Designing a nanobody against a thyroglobulin type-1 domain-containing protein

The target, a protein from Pseudomonadota: MKNLVLGMLLMPCLLWASDPQLSEQFITESIIQESIANYPRKCPCPYNLASNGAKCGRRSAYTRQNGYAPLCYSKDVTPAMIQGWKKRHLTNKPIQ

The starting nanobody (VHH): QVQLQESGGGLVQAGGSLRLSCVASGRSINLDYAVWFRQAPGKERKFVAAIIRSLIEYAESVKGRFTISRDNAKNTVHLQMNSLKPEDTAVYYCHSWNPKRGDVYWGKGTQVTVSS

Backbone model:
């Protein structure tokens, strides 16, 4: 009884039922969208549309700048960027 | 000055509904990026719902009951809370940020109390 309760009841139900943190996928997408929004001209990313309605493709800043500026894909977002986002948004002290 | 102000909290019986609002005063806050958190007495602050441009995410415990929405014309984000349960009792906080400057903002919170 005691050993089963300690090992099982402490972890599975609480993890399944508790309110988890924002997903890393959501954080990653937020970081990408902020990078796109801060790009000053058209065609930050290959999948964006140019003024004529065609996809930017290889004419995007991303392709022309070796794929790091602006950020366009999940692979461009590092664990350090995700942790920095979490520090700015999720670790503030409670508001009184 | 830039401020977030929550409203719409109150006392409601289980099964009832409330609609929370978060209004931003100031042009440096873009409510395209908004998150609702809640904090129950003696507990850590927990994620409830987020809207980031076209992305919406909910905590599992509120999916199907809560809906986040945005009114850009009024610089307002809403949280429609249906089928409320006593475990939803908490202070609800609105959180946003300026993506260019990195400044973060919190509202002062609005109390939601769900009686059984």
């Amino acid at each position: 009884m005691k050993n089963l309760v300690l090992g099982m009841l402490l972890m599975p139900c609480l993890l399944w039922a508790s309110d988890p943190q924002l997903s890393e996928q959501f954080i990653t997408e937020s970081i990408i969208q902020e990078s796109i929004a801060n790009y000053p001209r058209k065609c930050p990313c290959p999948y964006n549309l140019a003024s004529n309605g065609a996809k930017c493709g290889r004419r995007s800043a991303y392709t022309r700048q070796n794929g790091y500026a602006p950020l366009c894909y999940s692979k461009d977002v590092t664990p350090a960027m995700i942790q920095g986002w979490k520090k700015r948004h999720l670790t503030n002290k409670p508001i009184q | 000055q830039v401020q977030l102000q929550e409203s719409g909290g109150g006392l409601v019986q289980a099964g009832g509904s409330l609609r929370l609002s978060c209004v931003a005063s100031g042009r440096s806050i873009n409510l395209d990026y908004a998150v609702w958190f809640r904090q129950a007495p003696g507990k850590e602050r927990k994620f409830v719902a987020a809207i980031i441009r076209s992305l919406i995410e909910y905590a599992e415990s509120v999916k199907g009951r809560f809906t986040i929405s945005r009114d850009n014309a009024k610089n307002t984000v809403h949280l429609q809370m249906n089928s409320l349960k006593p475990e939803d009792t908490a202070v609800y906080y609105c959180h946003s940020w300026n993506p260019k400057r990195g400044d973060v903002y919190w509202g002062k919170g609005t109390q939601v109390t769900v009686s059984s």

The site includes two helical stretches of the target, Q25 to N38 and W85 to L90, with adjoining loops around S23 and N92. The nanobody meets the first helix mainly with CDR2 and the second with CDR3 and framework residues. Numbering is sequential along each chain, without an antibody scheme, and mutations are always in the binder. All structures and binding effects here are computed, not measured.

1. I52K+L55V alters CDR2, where I52 lies against target F26 and S30, and L55 against target F26 and E29. With these mutations installed, the binder is predicted to be inferior. No reliable pose emerges. Putting a charge beside the aromatic ring and shortening its other neighbor could each be costly.

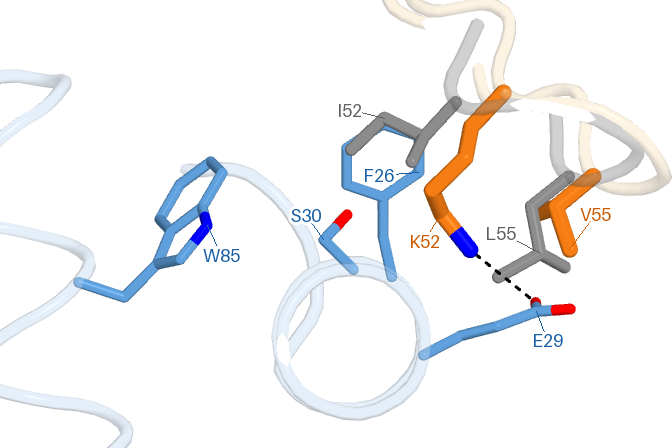
I52K+L55V near target F26, E29, S30 and W85, with old side chains gray, new ones orange and target residues blue. In every panel, a dashed line is a polar contact in that particular model; the text goes by what most predictions agree on, which may be fewer bonds.

2. I52L moves a branch in the side chain touching target F26 and S30. Predicted affinity rises, and this variant becomes the running best. L52 keeps those contacts and reaches target E29, although binder W97 loses its hydrogen bond to target E34. Leucine probably fits the helix surface better while remaining nonpolar.

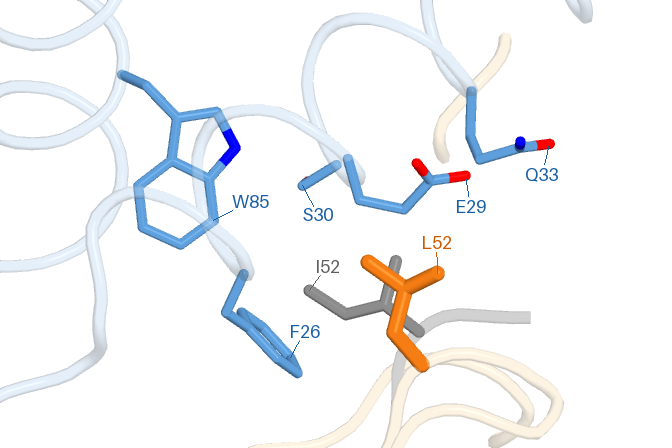
I52L among target F26, E29, S30, Q33 and W85.

3. L52R+E57R replaces that leucine and CDR2's E57, which hydrogen-bonds to target S23 and its backbone and touches target F26. The binder's modelled hold is far weaker, with no dependable pose. Arginine may be too long and charged for position 52, and it cannot accept hydrogen bonds as glutamate does at 57.

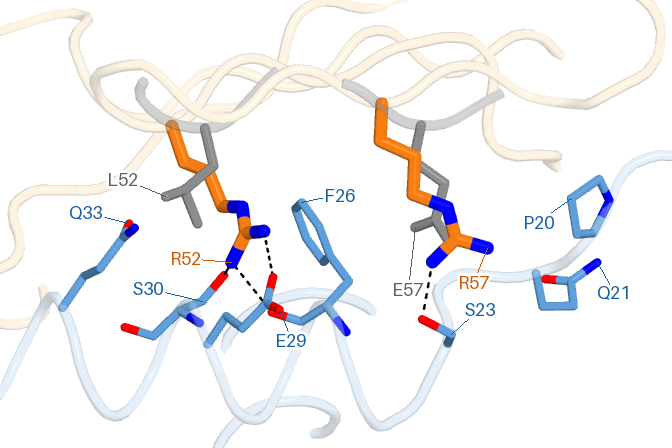
L52R+E57R near target S23, F26, E29, S30 and Q33.

4. R53Y changes a CDR2 residue that touches and hydrogen-bonds to target Q33. The variant is predicted to perform like the running best and is set aside. Y53 rests on that glutamine without the bond, and binder P99 gains contact with target A37. The bond seems dispensable.

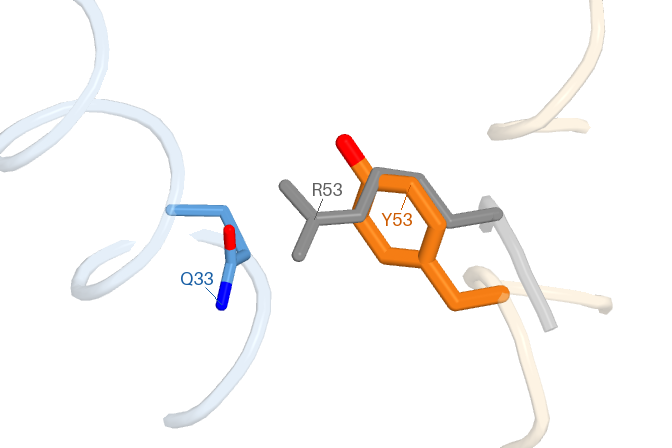
R53Y beside target Q33.

5. A50I+L55N+H95L changes A50 and L55, both against target F26, and CDR3's H95, which hydrogen-bonds to target H89. The predicted hold loosens greatly, and no pose is trustworthy. Crowding at 50, polarity at 55 and lost hydrogen bonding at 95 are all plausible causes.

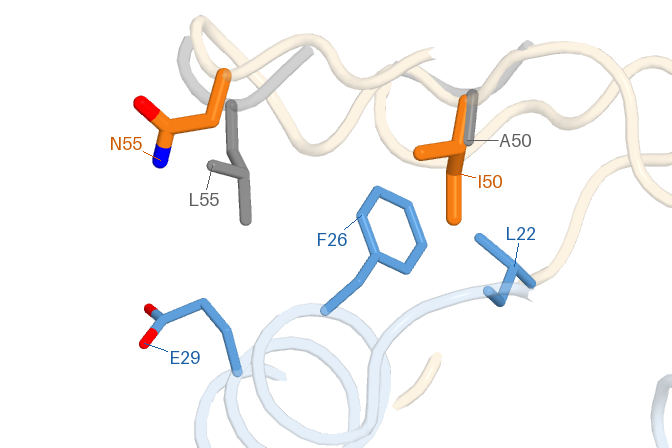
L55N and A50I near target L22, F26 and E29, with the variant laid onto the earlier design's pose.

6. A50F+E57F puts aromatic rings in place of the alanine against target F26 and the glutamate bonded to target S23. The binder is expected to prove far inferior, and it finds no convincing pose. A ring may not fit at 50, and phenylalanine cannot replace the hydrogen bonds at 57. Neither effect is isolated.

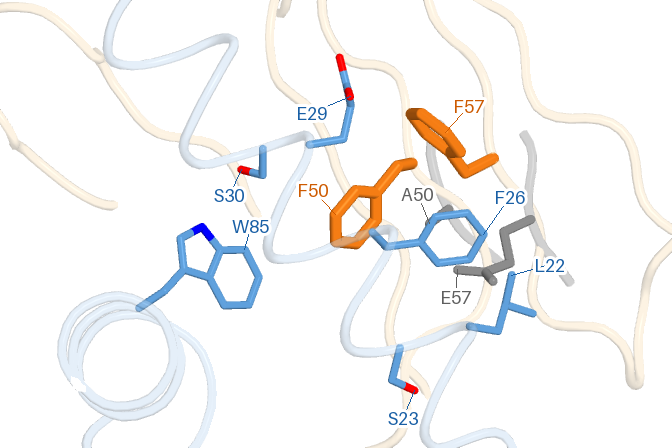
A50F+E57F near target L22, S23, F26, E29, S30 and W85.

7. E57R+K100F changes the partner of target S23 and a CDR3 lysine that grazes target A37 and N38. Predicted affinity falls relative to the running best, and the pose shifts. R57 forms a salt bridge with target E29, and F100 lies against target A37 and N38. The bonds from 57 to target S23 disappear, as do binder V35 and F47 contacts with target L22. The new contacts apparently do not repay the loss of this loop's support.

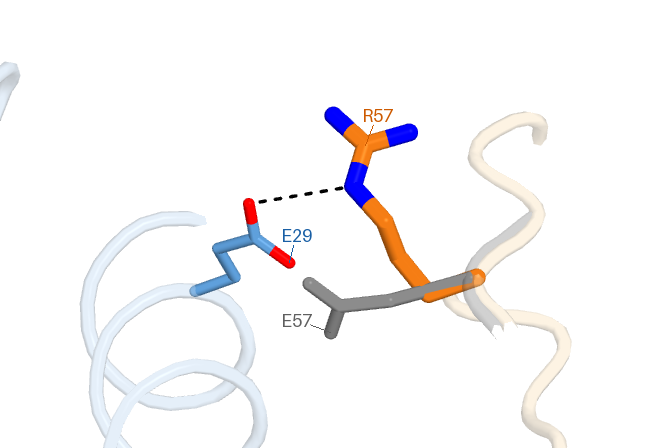
E57R beside target E29, with the old binder laid onto the new pose.

8. R53D reverses the charge of the residue bonded to target Q33. The modelled hold is essentially unchanged, and the mutation is not kept. D53 makes no lasting target contact, and binder V35 leaves target L22. Since arginine, tyrosine and aspartate fare alike, position 53 probably contributes little.

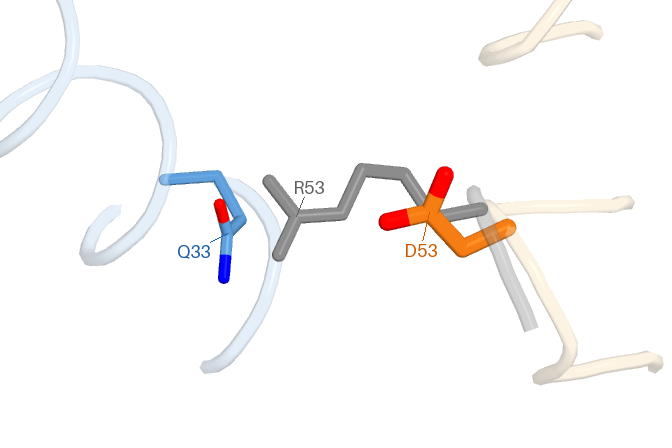
R53D beside target Q33.

9. I51L+L55F alters I51, which only brushes target F26, and L55, which lies on target F26 and E29. The variant is predicted to match the running best and is not adopted. L51 remains marginal, while F55 keeps target F26 and trades E29 for Q25. Position 55 seems to have room for a larger nonpolar group.

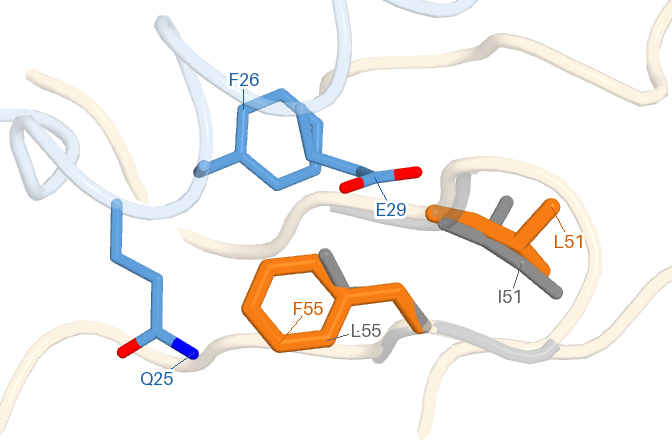
I51L+L55F near target Q25, F26 and E29.

10. R53Y+H95Y+G102R changes the partners of target Q33 and H89, plus a CDR3 glycine with no lasting contact. The predicted hold tightens, giving a new running best. Y53 lies on target Q33, and R102 makes no stable contact. Y95 hydrogen-bonds to target N92 as well as H89, while binder W106 gains a bond to target N92 and contact with K93. Because R53Y alone was neutral, tyrosine's longer reach at 95 is a likely explanation, though it is not tested alone.

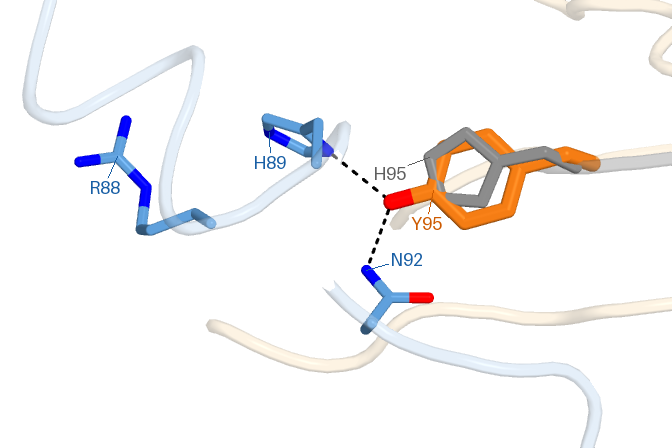
H95Y beside target R88, H89 and N92.

11. P99L+R101T alters CDR3. P99 touches target E34 and A37 and bonds through its backbone to target N38, while R101 has no regular partner. The binder is predicted to prove superior, and both mutations are carried forward. L99 keeps proline's contacts and T101 stays unengaged, but binder R102 now forms a salt bridge with target E34. Removing proline's constraint or a neighboring positive charge may let the loop position that arginine.

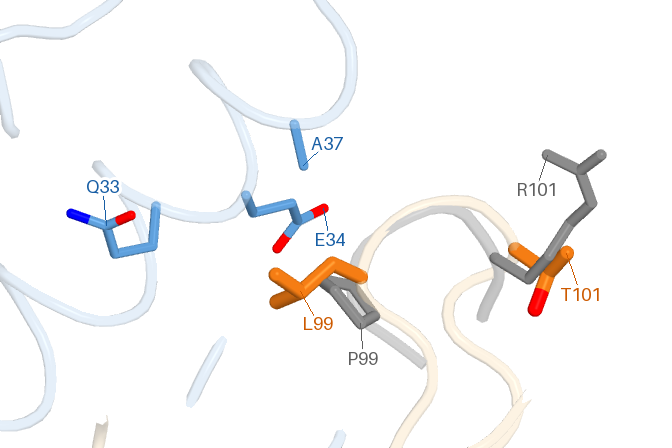
P99L+R101T near target Q33, E34 and A37.

12. I51V+Y95R changes a residue at the fringe of target F26 and the tyrosine bonded to target H89 and N92. Predicted affinity falls. V51 stays peripheral, R95 bonds only to the backbone of target H89, and binder W106 loses its contacts with target N92 and K93. A flexible arginine probably supports this region less well than a ring.

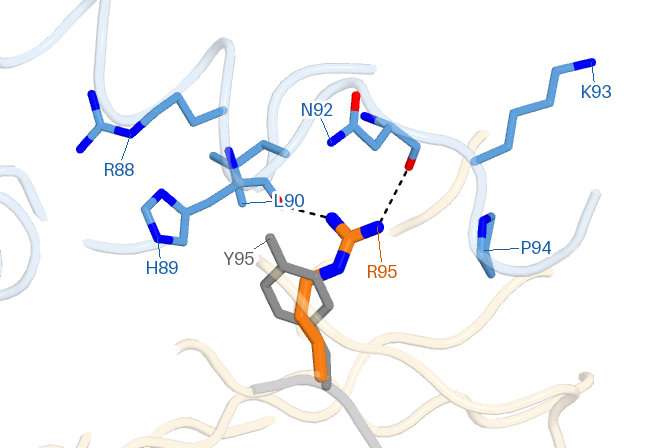
Y95R near target R88, H89, L90, N92, K93 and P94.

13. K100L replaces the lysine skimming target A37 and N38. The computed hold is about the same, so the running best stands. L100 sits more fully against both residues, suggesting that extra nonpolar contact at this edge adds little.

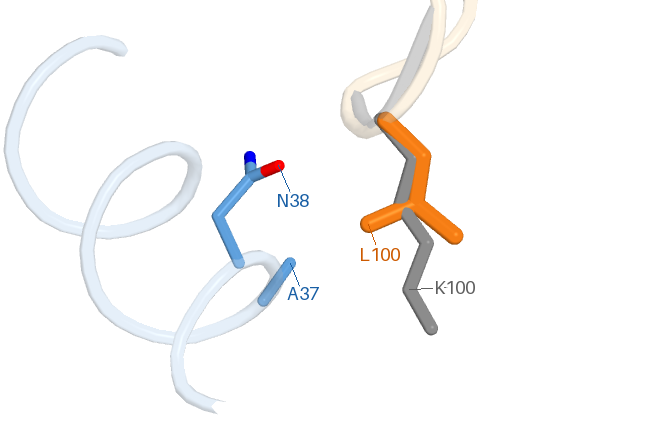
K100L beside target A37 and N38.

14. L52E puts an acid in place of the leucine against target F26, E29 and S30. The variant is predicted to underperform the running best by a wide margin. E52 keeps those contacts and hydrogen-bonds to target S30 and its backbone, while binder L55 leaves target E29. Stripping water from a carboxylate and placing it near the target's glutamate probably costs more than the bonds return. This single mutation also supports suspicion of the charges tried earlier at 52.

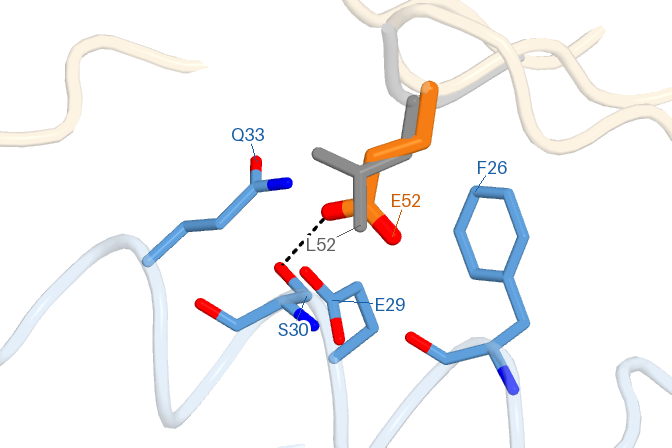
L52E among target F26, E29, S30 and Q33.

15. I29E+Y95H+V104Q changes a noncontacting CDR1 residue, the partner of target H89 and N92, and a CDR3 valine that skims target R88, H89 and N92. The modelled hold loosens. Binder E29 remains unengaged, and H95 and Q104 both bond to target H89. Binder 95, R45 and W106 lose their bonds to target N92, and binder Y93 leaves target P94. Despite a new salt bridge from binder K46 to target D19, the result fits a preference for tyrosine at 95.

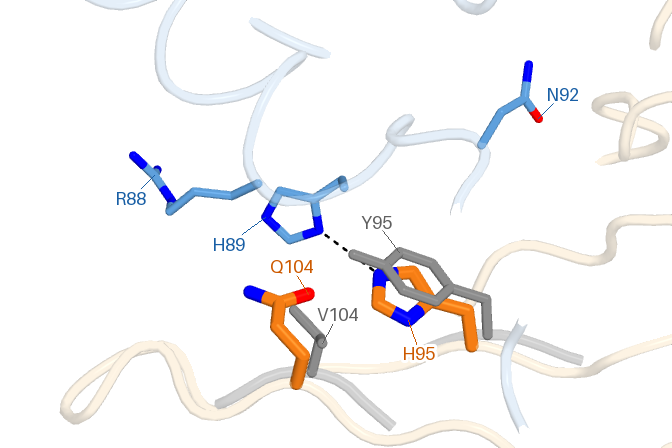
Y95H+V104Q near target R88, H89 and N92.

16. K100S+R102Y replaces the lysine near target A37 and N38 and the arginine that pairs with target E34 while lying close to the like-charged target R88. The binder is expected to prove inferior. S100 hydrogen-bonds to target N38, and Y102 touches target E34 without a charge to pair with it. The lost salt bridge is the likelier cause, though serine may contribute.

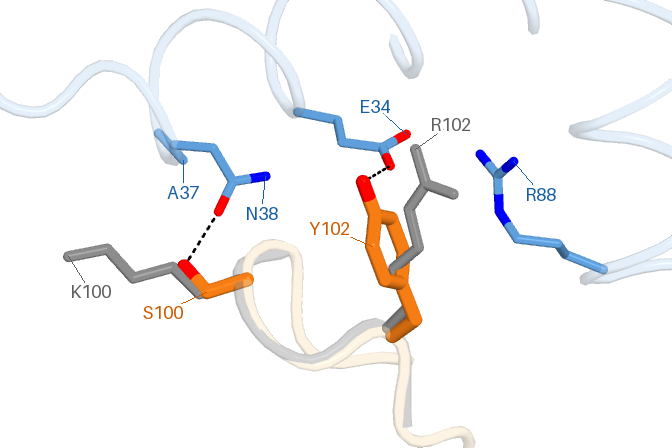
K100S+R102Y near target E34, A37, N38 and R88.

17. N98S+V104Q changes a CDR3 residue with no persistent contact and the valine bordering target R88, H89 and N92. Predicted affinity stays level, and neither mutation is kept. S98 remains unengaged, and Q104 bonds to the backbone of target R88. Binder Y95 and W106 lose their bonds to target N92, so those bonds alone may not explain tyrosine's apparent advantage.

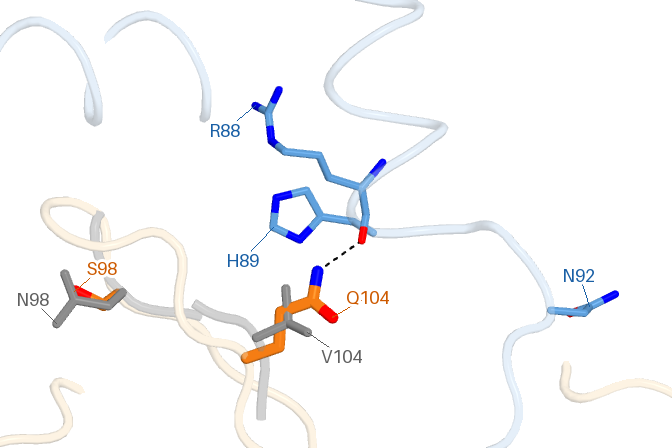
N98S+V104Q near target R88, H89 and N92.

The overall best is variant 11, carrying I52L+R53Y+H95Y+P99L+R101T+G102R. It is predicted to bind far better than the start, with moderate confidence in the modelled interface.

Its sequence: QVQLQESGGGLVQAGGSLRLSCVASGRSINLDYAVWFRQAPGKERKFVAAILYSLIEYAESVKGRFTISRDNAKNTVHLQMNSLKPEDTAVYYCYSWNLKTRDVYWGKGTQVTVSS

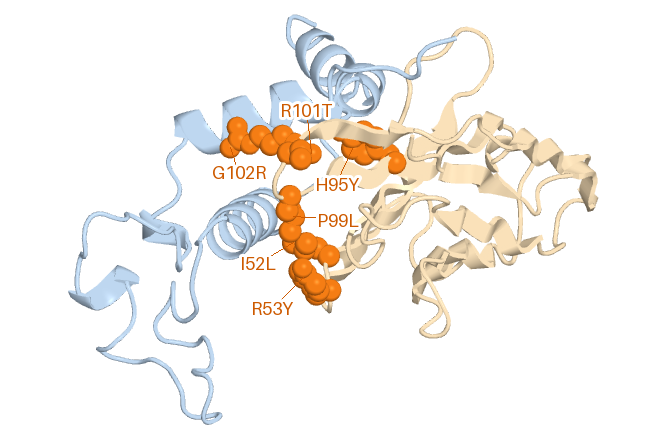
The final complex, with the target pale blue, the binder pale orange and side chains that differ from the start as orange spheres.

Around target F26, the predictions favor nonpolar binder side chains: leucine at 52, leucine or phenylalanine at 55, and probably a small residue at 50. They also favor keeping binder E57 to hydrogen-bond with target S23. On the other helix, they favor binder Y95 against target H89, alongside the untested W97 on target W85 and H89 and W106 on target N92 to P94. Binder R102 appears useful opposite target E34, in a loop carrying L99 and T101. Binder positions 53, 98, 100 and 104 seem more forgiving.

The clearest thing to avoid is charge at binder 52, especially an acid. Bulk at 50 and replacement of E57, Y95 or R102 are also disfavored, though that evidence comes from combined mutations. On this target, an added hydrogen bond or salt bridge is no guarantee of better predicted binding.